# Mutating a nanobody against a GIY-YIG nuclease family protein

Our target is a GIY-YIG nuclease family protein: MPIYFTYLLECSDGSYYAGWTSDPDRRLAEHRRGQGSRYTRSRRPLRLVYTAPYATRSEAMKAERALKRLSHAQKRSLAETQELNS

Our starting nanobody and first template, numbered sequentially along the chain: QVQLVESGGGLVQAGGTLKLSCAASGSTSGIILMAWYRQAPGKQRELVASIFLYGGINYADSVKGRFTISKDNAENTLYLRMNSLKPEDTAVYYCKALVLGYSDGDDYWGQGTQVTVSS

A model of the two together, with the target as the first chain:
Amino acid sequence: MPIYFTYLLECSDGSYYAGWTSDPDRRLAEHRRGQGSRYTRSRRPLRLVYTAPYATRSEAMKAERALKRLSHAQKRSLAETQELNS
Amino acid sequence: QVQLVESGGGLVQAGGTLKLSCAASGSTSGIILMAWYRQAPGKQRELVASIFLYGGINYADSVKGRFTISKDNAENTLYLRMNSLKPEDTAVYYCKALVLGYSDGDDYWGQGTQVTVSS
């Protein structure tokens, strides 16, 4: 069964990048190689700090749009939520 | 503004079940995430479970398979069904809402409900 994810990626400048993917580990590796996005190419991607699973691509894409609208403080709150979980 | 009111806490024997509720009221259309946190005496507040827009659910490893988060969107009520309760689940349980806001938005918290699991 396909599962899709939304994610936040922490960069070394303290910023967060929001995206969606079917494979968070592969996507993190792509970002680290400079093959992820223009935004992360000019920053040092550090780690995935938030992921959430979705059953459909459409749901993951909708959730990604919502993640992109979050303030930096809200993204940090979300990341801290996930970090405590580990 | 959003107001959160938790209920359903109490004293229960180990192995028991409780269902917590968190009723959200006010400007609820902007809620993008709701979550349950807990804080035991002398410990840091920790995430228990969260649900993001469009159904993205996460659980703390310590509660996976035992606890279930759900949300009734018509009633703006968040639930936590807690099965197979252990003494280490004893804590004050807090409801949190993350609201896509006006400027930076705000996290809103309930006042908490006590859960006590006796051995």
């Amino acid at each position: 069964m396909p599962i899709y994810f939304t994610y936040l990626l922490e960069c070394s400048d303290g910023s967060y990048y929001a995206g969606w993917t079917s494979d968070p580990d592969r996507r993190l590796a792509e970002h680290r190689r400079g093959q992820g996005s223009r935004y992360t190419r000019s920053r040092r991607p550090l780690r995935l700090v938030y992921t959430a699973p979705y059953a459909t691509r459409s749901e993951a894409m909708k959730a990604e749009r919502a993640l992109k609208r979050l303030s930096h403080a809200q993204k940090r709150s979300l990341a801290e939520t996930q970090e405590l979980n580990s | 503004q959003v107001q959160l009111v938790e209920s359903g806490g109490g004293l229960v024997q180990a192995g028991g079940t409780l269902k917590l509720s968190c009723a959200a009221s006010g400007s609820t259309s902007g809620i993008i995430l709701m979550a349950w946190y807990r804080q035991a005496p002398g410990k840091q507040r920790e995430l228990v479970a969260s649900i993001f827009l469009y159904g993205g659910i996460n659980y703390a490893d310590s509660v996976k398979g035992r606890f279930t988060i759900s949300k009734d969107n018509a009633e703006n009520t968040l639930y936590l069904r807690m099965n197979s309760l252990k003494p280490e689940d004893t804590a004050v349980y807090y409801c949190k809402a993350l609201v896509l806001g006006y400027s930076d938005g705000d996290d809103y918290w309930g006042q908490g409900t006590q859960v006590t699991v006796s051995s």

Every structure and every change in binding we discuss is a prediction, with no measurement behind it.

## Phe52Trp, Val99Asp and Asp106Leu

With these three mutations, the nanobody is predicted to bind far worse. In the template, Phe52 of CDR2 rests against the target's helical Ala63, Ala66 and Leu67. In CDR3, the Val99 backbone hydrogen-bonds to target Gln74, which Asp106 only grazes. The variant cannot be placed reliably on the target. Tryptophan may be too bulky for that helical patch, but we cannot separate the three effects.

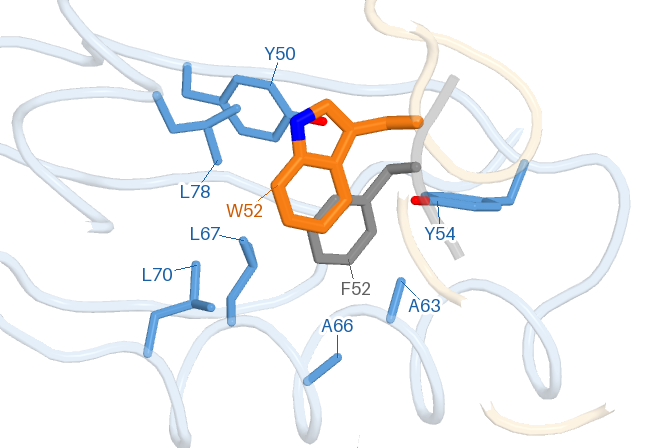
Phe52Trp near target Ala63, Ala66 and Leu67, with the old side chain in gray, the new one in orange and target residues in blue. These views use one predicted model apiece and draw its polar contacts as dashes; the text follows the consensus of the predictions, so the two can differ.

## Asp107Asn

Asp107Asn, in CDR3, is expected to help. Both side chains hydrogen-bond to Ser77 on a target helix, and the nanobody's Leu98 now gains contact with target Leu78. A neutral amide keeps the polar link and is plausibly easier to shield from water than a charged carboxylate. This becomes our template.

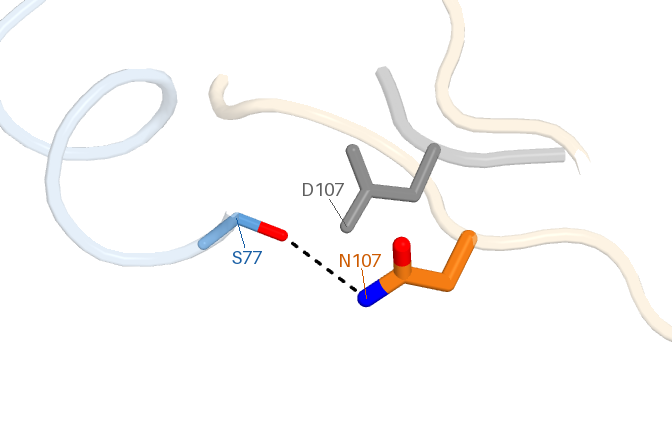
Asp107Asn beside target Ser77.

## Leu53Asn, Asn58Pro and Leu100Ile

This variant scores far below the template, and its placement is uncertain. Two CDR2 links to a target strand are at stake: the Leu53 backbone bonds to target Tyr54, and Asn58 bonds to the backbone of target Thr51. Leu100, in CDR3, only skims target Leu70 and Gln74. Proline cannot donate a hydrogen bond, which makes it a suspect, though an unproven one.

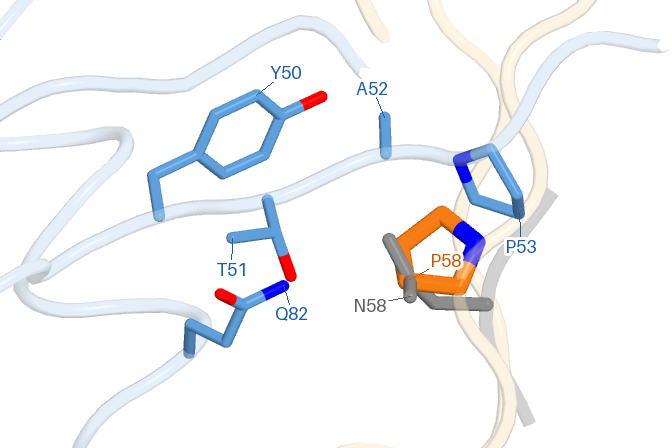
Asn58Pro near target Thr51, Pro53 and Gln82.

## Leu100Ala

Predicted affinity is lower with Leu100Ala alone. Leucine brushes target Leu70 and Gln74, whereas alanine reaches only Gln74. The nanobody's Asn107 also loses its bond to target Ser77, so shortening this side chain may shift how CDR3 sits. We keep the template.

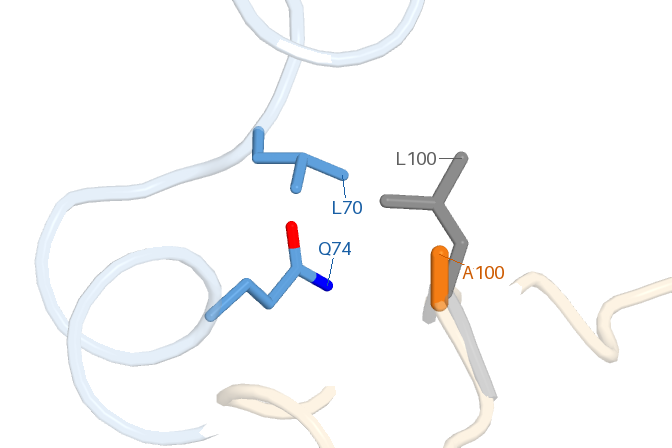
Leu100Ala with target Leu70 and Gln74.

## Val99Thr

The Val99Thr variant scores about level with the template. Here Val99 makes only a glancing contact with target Gln74, and so does the similarly shaped threonine. The added hydroxyl apparently finds no partner, and valine stays.

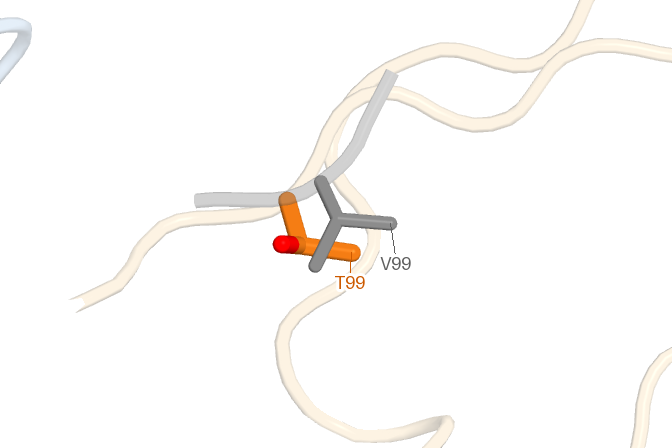
Val99Thr, with no target residue near enough to draw.

## Phe52Trp, Leu53Met and Gly56Tyr

Together, these CDR2 mutations are expected to hurt badly. The template's Phe52 touches target Leu78 as well as Ala63, Ala66 and Leu67. Leu53 supplies its backbone bond, and Gly56 lies lightly along the target strand from Ala52 to Tyr54. No dependable complex emerges, perhaps because two larger aromatic groups crowd a close-fitting loop.

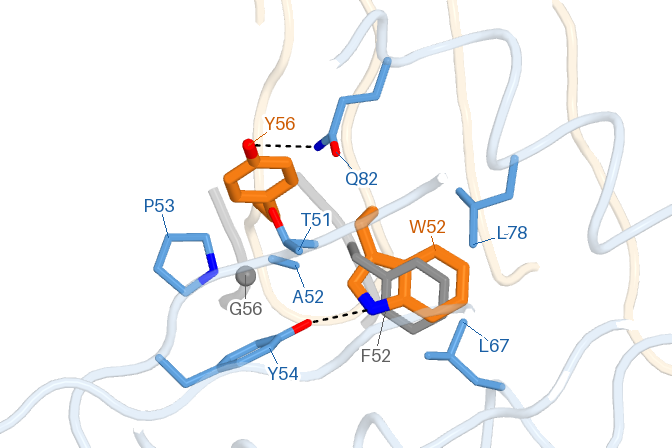
Phe52Trp and Gly56Tyr near target Ala52, Pro53, Tyr54, Leu67 and Leu78.

## Gly30Asp, Leu100Ala and Asp106Phe

This combination is predicted to bind better. Position 30, in CDR1, has no lasting target contact before or after, and Ala100 brushes target Leu70 and Gln74 much as leucine does. The visible change is at 106, where aspartate has no stable partner but phenylalanine lies against the target's helical Ala73 and Gln74.

The ring offers a broad nonpolar face, and Leu100Ala alone is unfavorable, so Phe106 is a plausible source of the gain. No variant isolates it, however. All three mutations enter the template.

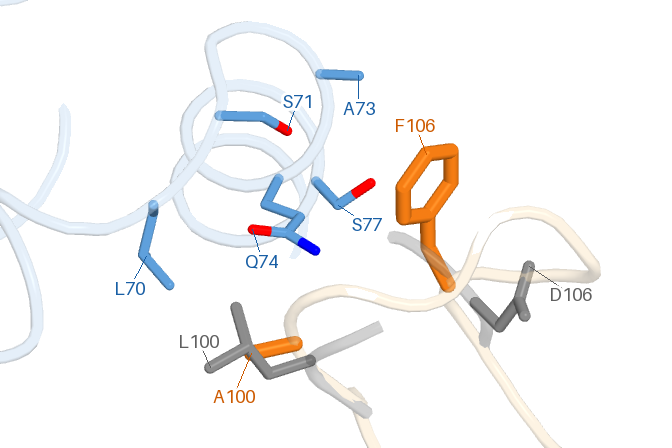
Asp106Phe and Leu100Ala near target Leu70, Ala73, Gln74 and Ser77.

## Gly101Thr

Gly101Thr, in CDR3, leaves predicted affinity essentially unchanged. Either residue just grazes target Gln74. The nanobody's Phe106 loses its contacts with target Ala73 and Gln74 at no evident cost, which cautions us against crediting that ring too firmly. Glycine stays.

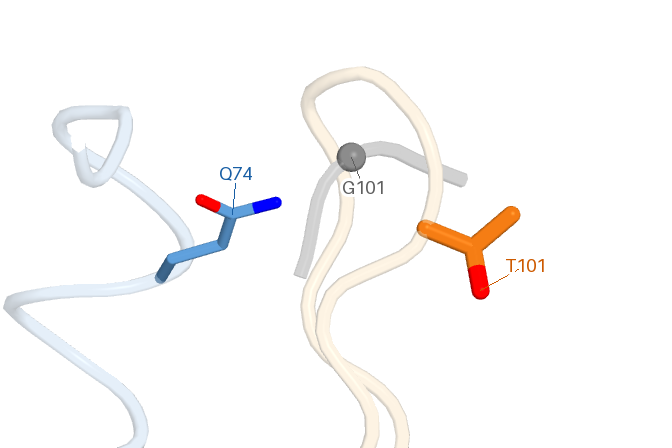
Gly101Thr beside target Gln74.

## Ile57Leu

With Ile57Leu in CDR2, the nanobody is predicted to bind worse. Both isomers make only faint contact with target Pro53, so the contacts do not explain the loss. Isoleucine's branching close to the backbone may help hold this segment extended. The template keeps it.

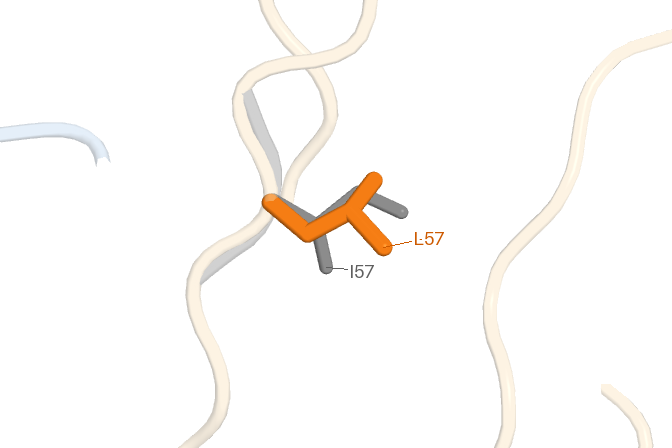
Ile57Leu, with no target residue within drawing range.

## Ile32Val

Ile32Val, in CDR1, scores above the template. Isoleucine leans on Leu70 in a target loop, while the shorter valine hardly reaches it. Elsewhere, the nanobody's Tyr54 gains contact with the target's Tyr54 and Glu59, and the Val99 backbone regains its bond to target Gln74.

In exchange, the nanobody's Leu33 loses contact with target Thr81, Lys96 loses its hydrogen bond to the same residue, and Leu98 parts from target Ser77. Removing one methyl group may let the nanobody settle differently. We carry Val32 forward.

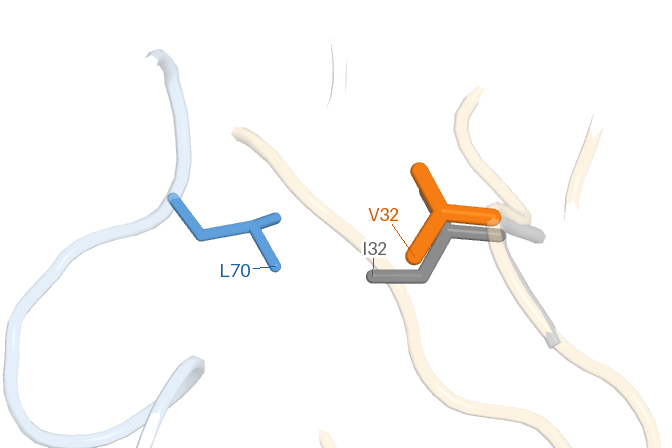
Ile32Val beside target Leu70.

## Phe52Tyr, Ala100Arg and Phe106Leu

Predicted affinity is far lower for this trio, and no trustworthy binding arrangement appears. Phe52 gains a hydroxyl in a nonpolar patch, lightly touching Ala100 becomes long and charged, and position 106 loses the ring that now covers target Ala73, Gln74 and Ser77. Burying an unpaired hydroxyl could be costly, but any of the three might be responsible.

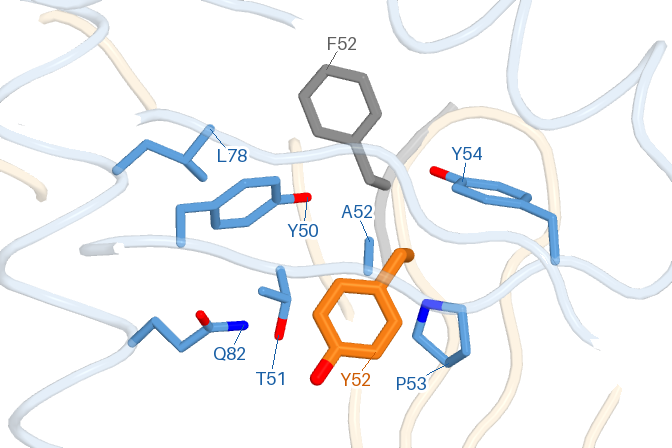
Phe52Tyr near target Tyr50, Tyr54 and Leu78.

## Gly101Thr with Val32 in place

On the current template, Gly101Thr is expected neither to help nor to hurt. Glycine's passing contact with target Gln74 becomes a backbone hydrogen bond from threonine. An extra modelled bond thus need not improve predicted binding, and we retain glycine.

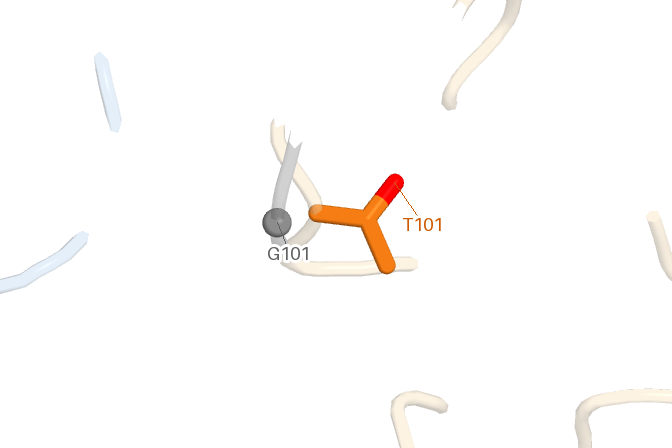
Gly101Thr, with no target residue close enough to show.

## Tyr102Arg

The Tyr102Arg variant is predicted to bind about as well as the template. Neither residue at this CDR3 position engages the target consistently, which probably explains why a new charge is tolerated. The nanobody's Asn58 loses a hydrogen bond to target Gln82 without apparent penalty. Tyrosine remains.

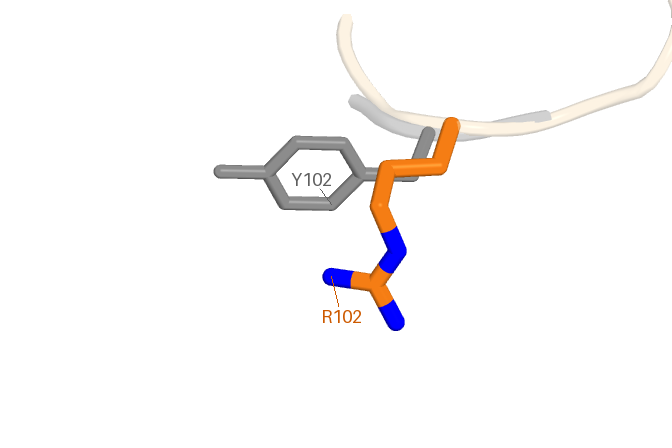
Tyr102Arg, shown without target residues because none lies close enough.

## Val99Tyr

Val99Tyr also scores on a par with the template. The backbone bond to target Gln74 gives way to a light touch. Since valine, threonine and tyrosine are all tolerated, this side chain seems to contribute little. We stay with valine.

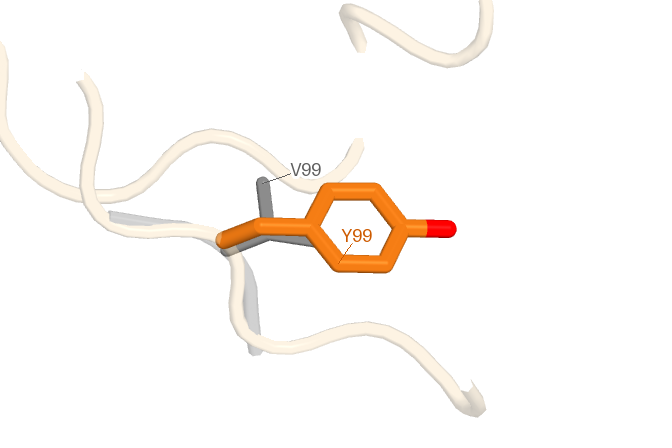
Val99Tyr, with the target too distant to be drawn.

## Val32Met, Phe52Ile and Asn107Tyr

This set is predicted to bind much worse, with no clear position on the target. Methionine lengthens the side chain near target Leu70, isoleucine removes the flat ring from the Ala63 to Leu67 patch, and tyrosine replaces the compact amide bonded to target Ser77. Each could spoil the fit, and we cannot apportion the loss.

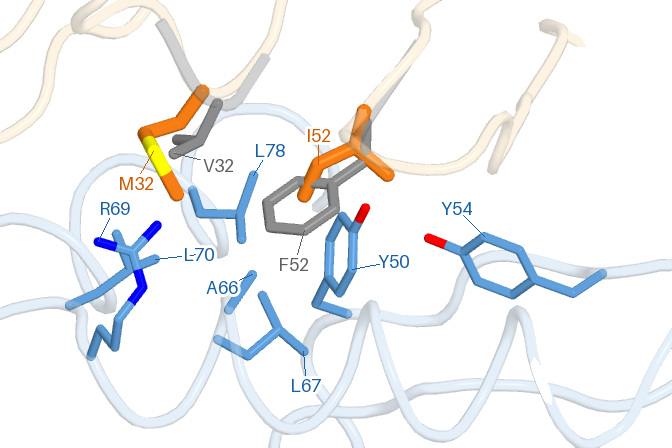
Phe52Ile and Val32Met near target Ala66, Leu67, Leu70 and Leu78.

## Phe52Trp, Leu53Pro and Phe106Ile

Here predicted affinity falls far below the template's, and the complex cannot be modelled reliably. Tryptophan enlarges the ring at 52, while isoleucine removes the one lying on target Ala73, Gln74 and Ser77. Proline at 53 lacks a backbone NH and restricts the chain, so it may disrupt that position's bond to target Tyr54.

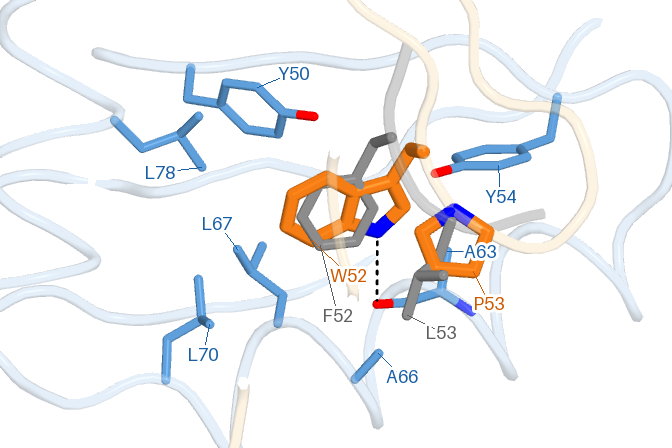
Phe52Trp and Leu53Pro near target Tyr54, Ala63, Ala66 and Leu67.

## Ile57Pro, Asn58Ser and Leu98Pro

These mutations are expected to hurt severely. In the template, Ile57 skims target Pro53, Asn58 bonds to target Thr51 and Gln82, and Leu98 rests on target Leu78. The variant has no well-defined placement. Serine may be too short to bridge both partners, and the prolines may distort CDR2 and CDR3.

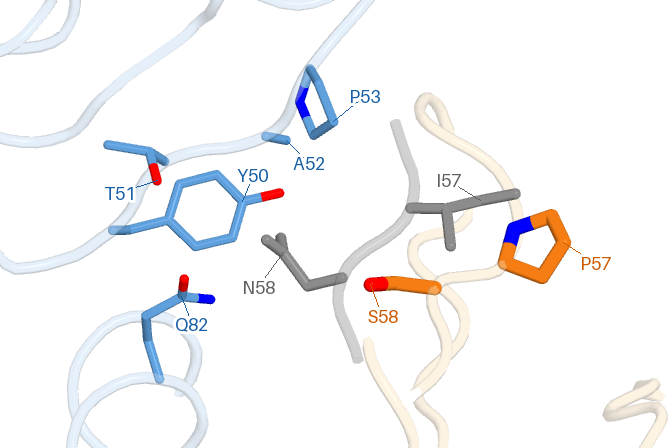
Asn58Ser and Ile57Pro near target Thr51, Pro53 and Gln82.

## Tyr59Phe

Predicted affinity holds steady with Tyr59Phe. Neither ring at this CDR2 position stays in contact with the target, so the hydroxyl appears dispensable. The template is unchanged.

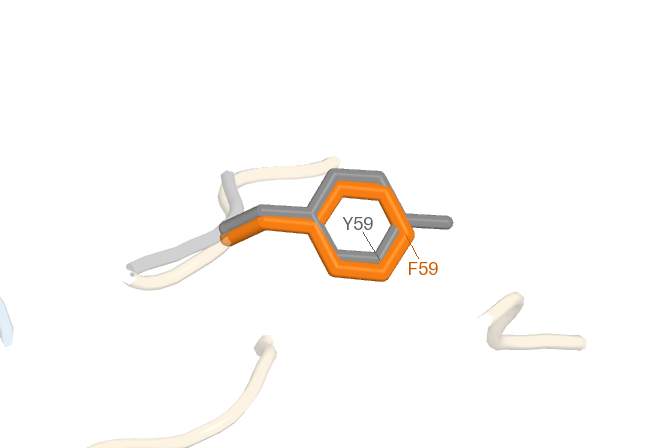
Tyr59Phe, with no target residue in drawing distance.

## What the predictions favor

Our best design carries Gly30Asp, Ile32Val, Leu100Ala, Asp106Phe and Asp107Asn. It is predicted to bind far better than the starting nanobody, through a confidently modelled interface.

Its sequence is: QVQLVESGGGLVQAGGTLKLSCAASGSTSDIVLMAWYRQAPGKQRELVASIFLYGGINYADSVKGRFTISKDNAENTLYLRMNSLKPEDTAVYYCKALVAGYSDGFNYWGQGTQVTVSS

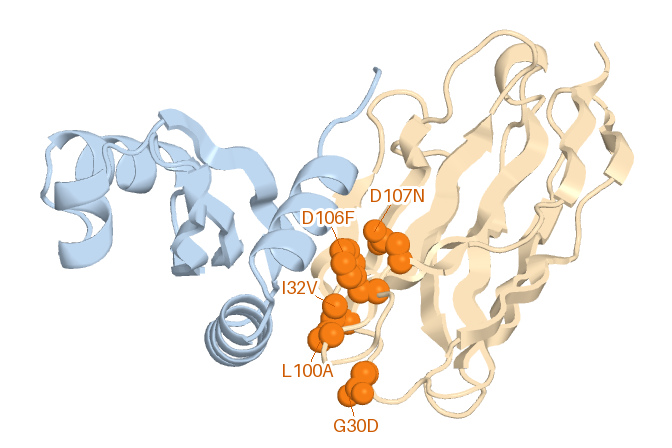
The final complex, with the target in pale blue, the nanobody in pale orange and the side chains that differ from the start as orange spheres.

The predictions favor nonpolar side chains against the target's helices. The nanobody's Phe52 covers Ala63, Ala66, Leu67 and Leu78, with Leu33 and Leu98 also meeting Leu78. Its Tyr54 lies against target Tyr54, Glu59, Lys62 and Ala63. Along the target strand, the Leu53 backbone and Asn58 supply hydrogen bonds, and Ile57 is preferred to leucine.

Opposite target Ser77, the predictions favor a neutral amide at 107, and near target Leu70, valine over isoleucine at 32. Phenylalanine at 106 appears to suit target Ala73, Gln74 and Ser77, though that evidence comes from a combination. Positions 59, 99, 101 and 102 tolerate the replacements tried, without gain.

The predictions argue against Leu100Ala on its own, against replacing Phe52, and against prolines at 53, 57, 58 or 98. Those last two warnings rest on combined mutations, but every such variant scores far below its template.